The starting design is a nanobody modelled against shikimate kinase from a Bacteroidales bacterium. It sits across several of the enzyme's helices and the loops beside them, using all three CDRs and part of its framework.

Target sequence: MHTTDRIFLVGFMGSGKTTAGRKLASRLGWSFIDLDELIERDNGMSVAKIFAERGEEWFRTVESNALREIGNNRNTVISTGGGTPCFFGNMEFMLKNGLTVYLKMTPEKLNRRLSRSTAGRPLLKNIGKKELPGYISALLNERELWYSRAEITIEIERGNISALLSLIKNRLG

Starting nanobody: DVQLVESGGGLVQPGGSLRLSCAASESISSIDELAWYRQGPGEQRELVAVIMAFGNIFYADSVKGRFTISRDNAKNMVYLLMSNLRPEDTAVYYCNRINYDPWGQGTQVTVSS

Modelled complex:
Amino acid sequence: MHTTDRIFLVGFMGSGKTTAGRKLASRLGWSFIDLDELIERDNGMSVAKIFAERGEEWFRTVESNALREIGNNRNTVISTGGGTPCFFGNMEFMLKNGLTVYLKMTPEKLNRRLSRSTAGRPLLKNIGKKELPGYISALLNERELWYSRAEITIEIERGNISALLSLIKNRLG
Amino acid sequence: DVQLVESGGGLVQPGGSLRLSCAASESISSIDELAWYRQGPGEQRELVAVIMAFGNIFYADSVKGRFTISRDNAKNMVYLLMSNLRPEDTAVYYCNRINYDPWGQGTQVTVSS
């Protein structure tokens, strides 16, 4: 098995990928990259605006290219977008080029987190509270086909990455 | 930008059926999520149904089992087949992308009691 020097975090929006990724990178002494932030910086506009002005196919192409460019980085934790694993063979790329970690949460926990963070969440503004749990469940069920292929699946409580760090160190070791 | 134009609304008796159509100005094959919403008199706009990129579907509890969302990528169309209609289904119906702010004119559905 190859020694890995890249860790890819996958999971639904609201699963805490960015927060967990920053903590993990810090504890490993590694760099941290948020793929969506990188795309936004490179294009000078938000992901939502890219979708609206350039279209979803264009965004998925840029996302795929950015992911593959990062595959040359060493000692890096990468937080990916919720849709990233589902397109253009991106999950296969991540499985071949690093250690993949699915940050799993139940639809109920995701609903609680996403409901609390309503400000500045464009994806939720047009979904009422009554519809949100069912919507999350349907979308997560669709995406689980890709997320569940990750080499490590774990649920993180309150940002505590100690168990994840132990699992990763065992794999690095 | 993709423009979405709703049609097919009308007056229908309770228990009746109606098929709404949503015509897109561009290809919809790469659009992740397409949705129908509705807004009744004095009500907030509410999500009715979503068809997702890989075929999963969400329905609001109020319409589940009665409404069917579908998409025809070759024709750039989204549909909402409404069956067993009730007076409370009376609303302006909108087709949109799930996270897109601009809204079309909608199409009026009136279920007379």

Residues are numbered sequentially along each chain, with no antibody numbering scheme. Every structure and binding effect here comes from computation, and none has been measured.

In CDR2, binder F54 nestles among target C86, F87, E142 and W146, while the backbone of binder residues 54 to 56 hydrogen-bonds to target E142. Binder E33, V50, M52, F58 and I98 surround target Y135. CDR1 lies by target E56, E57 and R60, and in CDR3, binder D101 forms a salt bridge with target K125. Each mutant is built on the current lead, the best design so far, and compared with it.

## Mutant 1: V50M and F54K

If the binder is given V50M and F54K, it will likely bind the target much worse. The mutant has no reliable pose, so its contacts can't be read. Methionine adds length where valine rests against target Y135, and lysine puts a charge into the largely hydrophobic site around target F87 and W146. Either could be responsible.

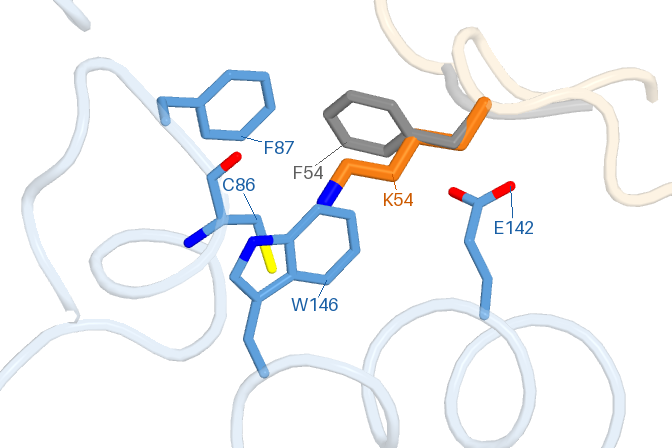
F54K, laid onto the earlier design's pose, by target C86, F87, E142 and W146, with the old side chain in gray, the new one in orange and target residues in blue. The close-ups each come from a single predicted structure, whose polar contacts are dashed; the text counts only contacts that most of the models share.

## Mutant 2: F58Y

According to the prediction, F58Y makes the binder no better or worse at holding the target. Tyrosine lies against target E131, G134 and Y135 just as phenylalanine does, and its hydroxyl picks up no hydrogen bond to the target. The starting design remains the current lead.

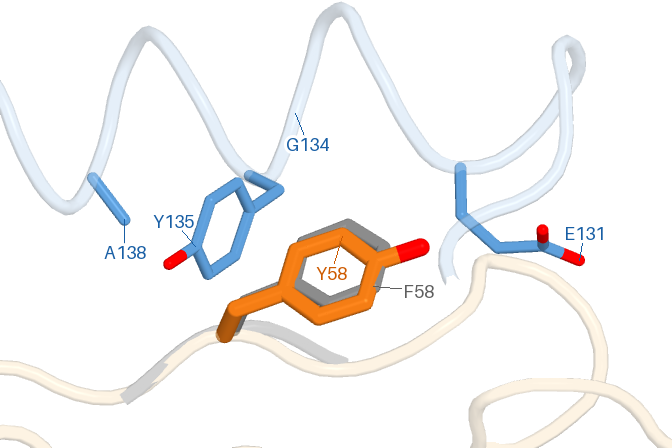
F58Y beside target E131, G134, Y135 and A138.

## Mutant 3: G55K

The predicted outcome of G55K for engagement of the target is a large loss. Binder G55 hydrogen-bonds to target E142 through its backbone, and the lysine mutant finds no dependable placement. A positive charge near a glutamate sounds attractive, but glycine allows tight turns and close approaches, and this loop may need that freedom.

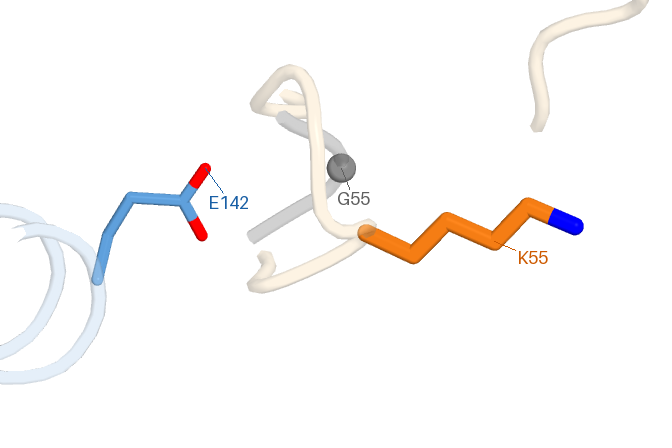
G55K beside target E142.

## Mutant 4: F54Y

F54Y leaves the nanobody a much weaker binder in the model. Tyrosine keeps the backbone hydrogen bond to target E142 and still touches E142 and W146, but loses target C86 and F87. Binder G55 also loses its bond to target E142, and binder D32 its salt bridge with target R60. The site probably has little room for a polar hydroxyl at the ring's tip.

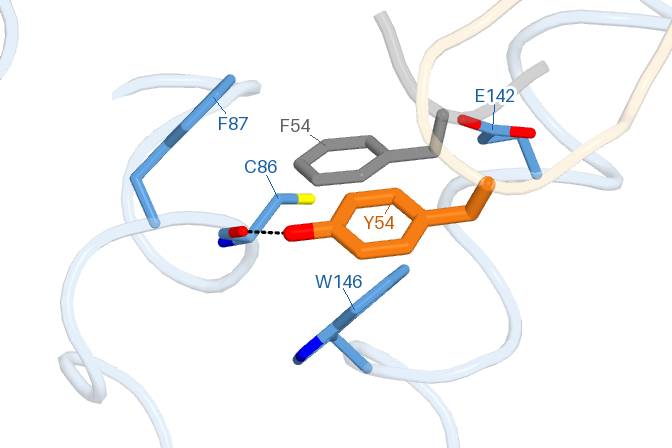
F54Y among target C86, F87, E142 and W146.

## Mutant 5: I98Y

If I98Y is applied to the binder, binding is expected to drop sharply. The isoleucine fits against target I127 and Y135, whereas the tyrosine mutant can't be placed with confidence. My inference is that a long, rigid ring crowds a space suited to a compact aliphatic side chain.

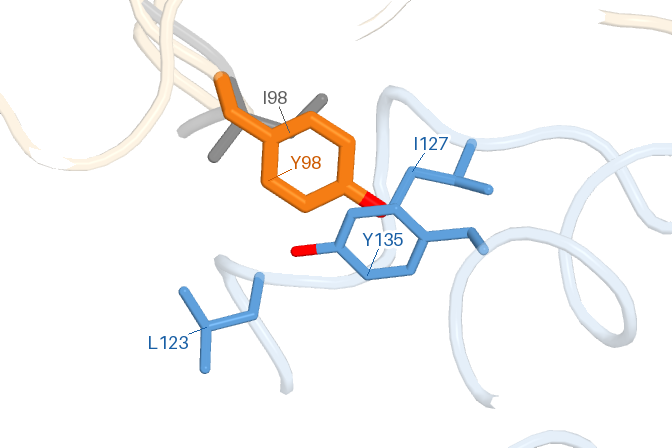
I98Y, laid onto the earlier design's pose, near target L123, I127 and Y135.

## Mutant 6: D101E

With D101E, the predicted association with the target improves. Glutamate keeps the salt bridge with target K125 and now also lies against that lysine, plausibly thanks to its extra methylene. CDR1 contacts change too: binder S29 hydrogen-bonds to target E57 and binder I31 touches it, while binder D32 loses its salt bridge with target R60. The gain may therefore not be purely local. This mutant becomes the current lead.

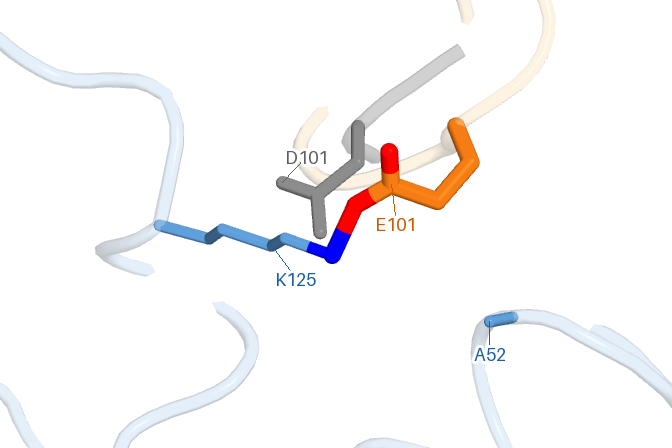
D101E with target A52 and K125.

## Mutant 7: E33Q and F58Y

Given E33Q and F58Y, the current lead will likely bind far worse. In the lead, binder E33 hydrogen-bonds to target Y135 and binder F58 leans on that same residue. The mutant yields no trustworthy pose, and this pair alone can't tell us which substitution is responsible.

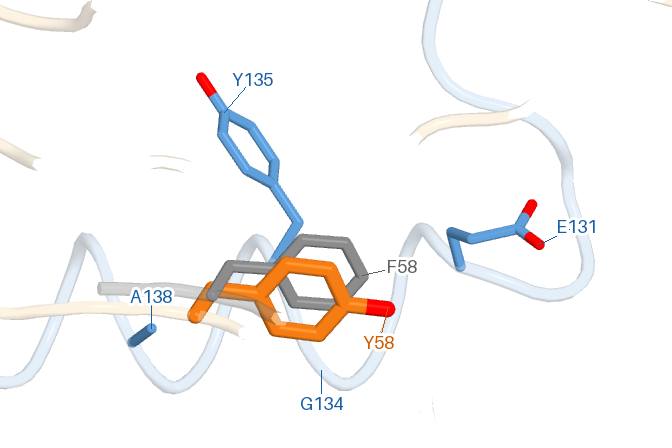
F58Y near target E131, G134, Y135 and A138.

## Mutant 8: F58Y with E101 in place

According to the prediction, F58Y alone makes the current lead much worse at holding the target. The ring still meets target E131, G134 and Y135, so local contacts don't explain the drop. The differences are in CDR1, where binder S29 lets go of target E57, binder I31 leaves target E56, and binder D32 regains target R60. A substitution that was neutral in the starting design is costly here, and could account for mutant 7.

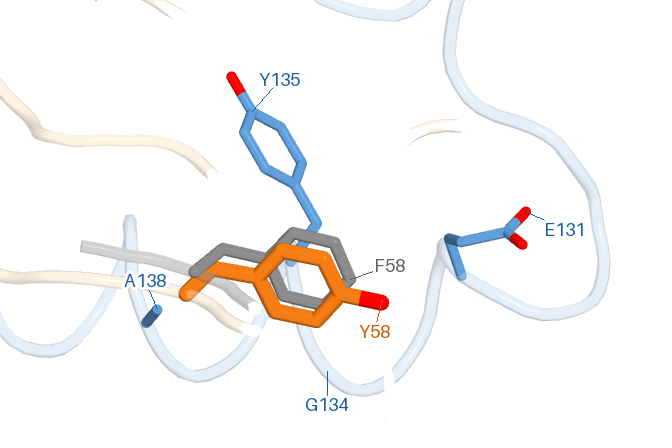
F58Y alongside target E131, G134, Y135 and A138.

## Mutant 9: S30P and E33Q

The computed outcome of S30P and E33Q together is an improvement. Binder position 30 makes no consistent target contact before or after, and Q33 keeps the hydrogen bond to target Y135. Binder D32 gains a hydrogen bond to the backbone of target E56, and binder E101 now touches target A52.

Proline may stiffen CDR1, and glutamine removes a negative charge facing a fairly acidic surface, but neither can be credited separately. Both join D101E in the current lead.

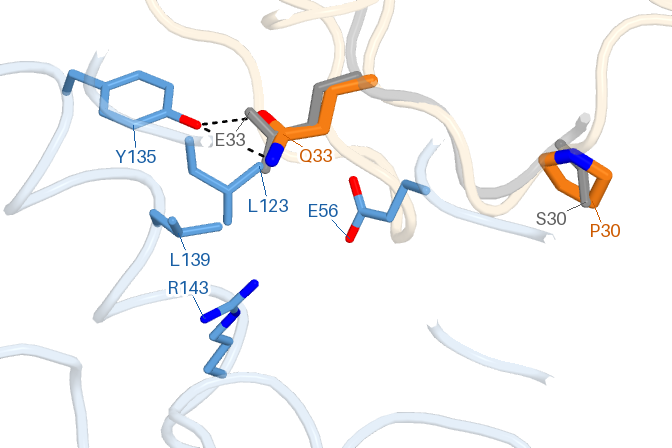
S30P and E33Q, with target E56, L123, Y135, L139 and R143.

## Mutant 10: F54V

F54V leaves the nanobody a far weaker binder by prediction. Valine retains target E142 and W146, backbone hydrogen bond included, but no longer reaches target C86 and F87. Tyrosine loses the same contacts, which suggests that this site needs both the reach of phenylalanine and its nonpolar tip.

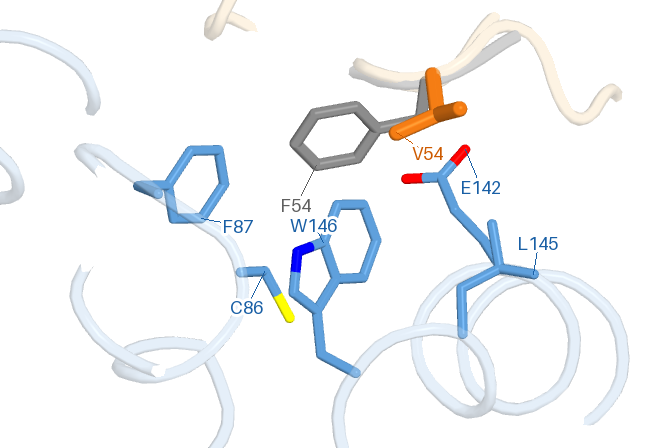
F54V among target C86, F87, E142, L145 and W146.

## Mutant 11: Q33M and F58Y

If Q33M and F58Y are applied, modelled binding stays about flat. Methionine trades the hydrogen bond to target Y135 for nonpolar contact with target Y135 and L139, while binder Y58 keeps the usual neighbours. The contacts don't show why tyrosine is tolerated this time. Neither substitution is carried forward.

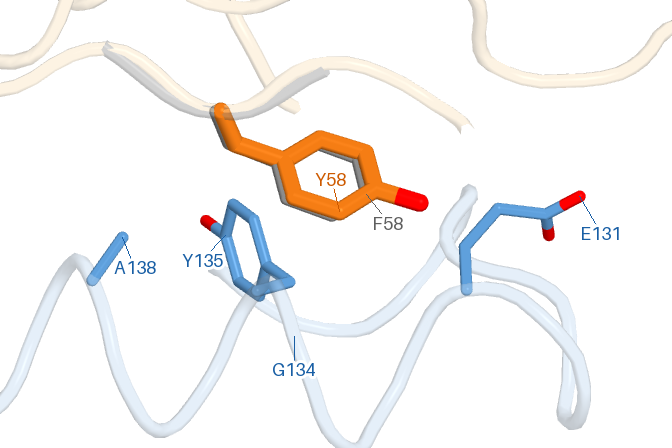
F58Y next to target E131, G134, Y135 and A138.

## Mutant 12: I57V

With I57V, the predicted association seems to hold. Both side chains only graze target A138, so removing a methyl group probably costs little. Some contacts elsewhere reshuffle without a net effect, and the current lead keeps I57.

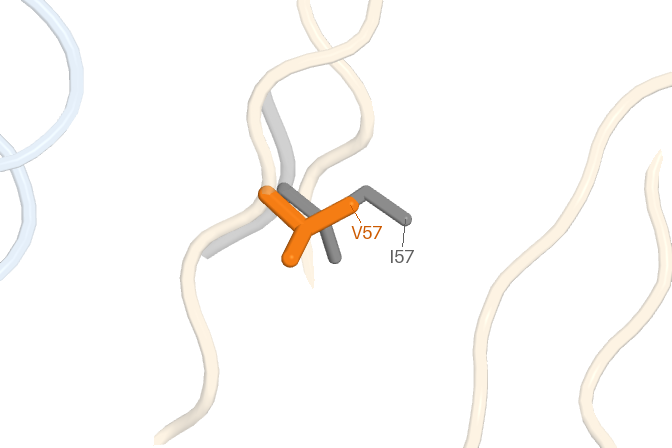
I57V, with no target residue close enough to be drawn.

## Mutant 13: Y100F

If the binder is given Y100F, it will likely bind about as before. Either ring just brushes target F51, A52 and E53, so the hydroxyl appears to contribute little. The current lead keeps Y100.

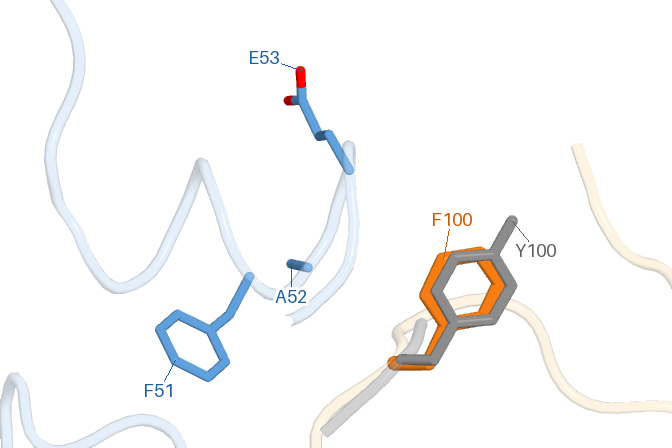
Y100F near target F51, A52 and E53.

## Mutant 14: D32S

According to the prediction, D32S makes little difference to how well the binder holds the target. Aspartate hydrogen-bonds to the backbone of target E56 but also sits near the negative charges of target E56 and E57. Serine hardly reaches E56, giving up both the bond and the repulsion, which may roughly cancel. D32 stays.

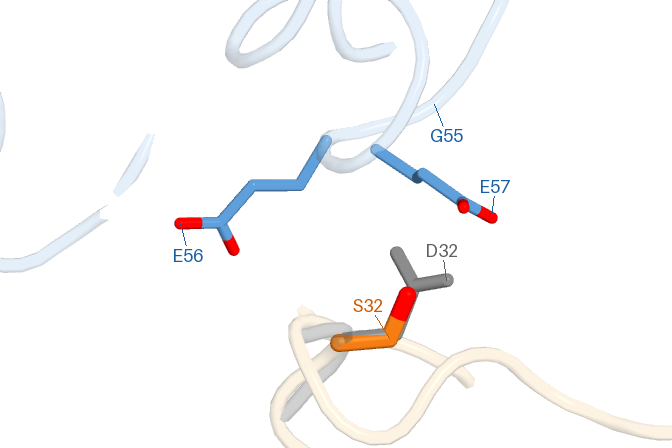
D32S near target G55, E56 and E57.

## Mutant 15: Q33L

The computed outcome of Q33L is essentially no change. Leucine replaces the hydrogen bond to target Y135 with hydrophobic contact to target L123 and Y135. As with methionine, nonpolar contact seems able to stand in for that bond. The current lead keeps Q33.

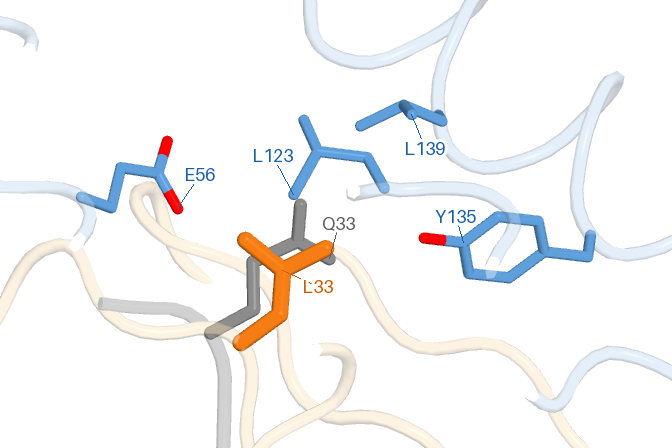
Q33L with target E56, L123, Y135 and L139.

## The final design and what the target favors

The best design is mutant 9, carrying S30P, E33Q and D101E. It has a confidently modelled interface and is predicted to bind far better than the starting design.

Final nanobody: DVQLVESGGGLVQPGGSLRLSCAASESISPIDQLAWYRQGPGEQRELVAVIMAFGNIFYADSVKGRFTISRDNAKNMVYLLMSNLRPEDTAVYYCNRINYEPWGQGTQVTVSS

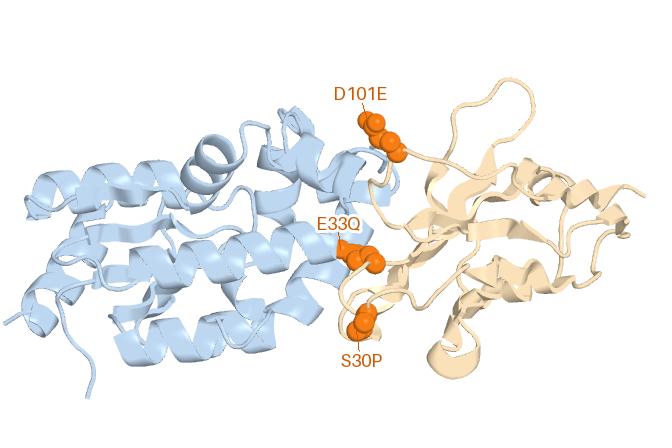
The whole final complex, with the target in pale blue, the binder in pale orange and the side chains that differ from the start as orange spheres.

The predictions favor an intact CDR2: phenylalanine at binder position 54 to span target C86, F87 and W146, glycine at 55 by target E142, and the untested N56 bonding to target A138, N141 and E142. Around target Y135 they favor keeping the hydrophobic V50, M52 and F58, with a compact aliphatic residue nearby at 98. Against target K125, glutamate at 101 does better than aspartate.

In CDR1, the favored combination is proline at 30 with glutamine at 33, although leucine serves about as well at 33, as does methionine when paired with Y58. Binder positions 32, 57 and 100 tolerate the modest changes tried.

The predictions argue against tyrosine or valine at 54, the V50M and F54K pair, lysine at 55 and tyrosine at 98. Tyrosine at 58 is also best avoided, since it is neutral in some backgrounds, very costly in others and never part of a gain.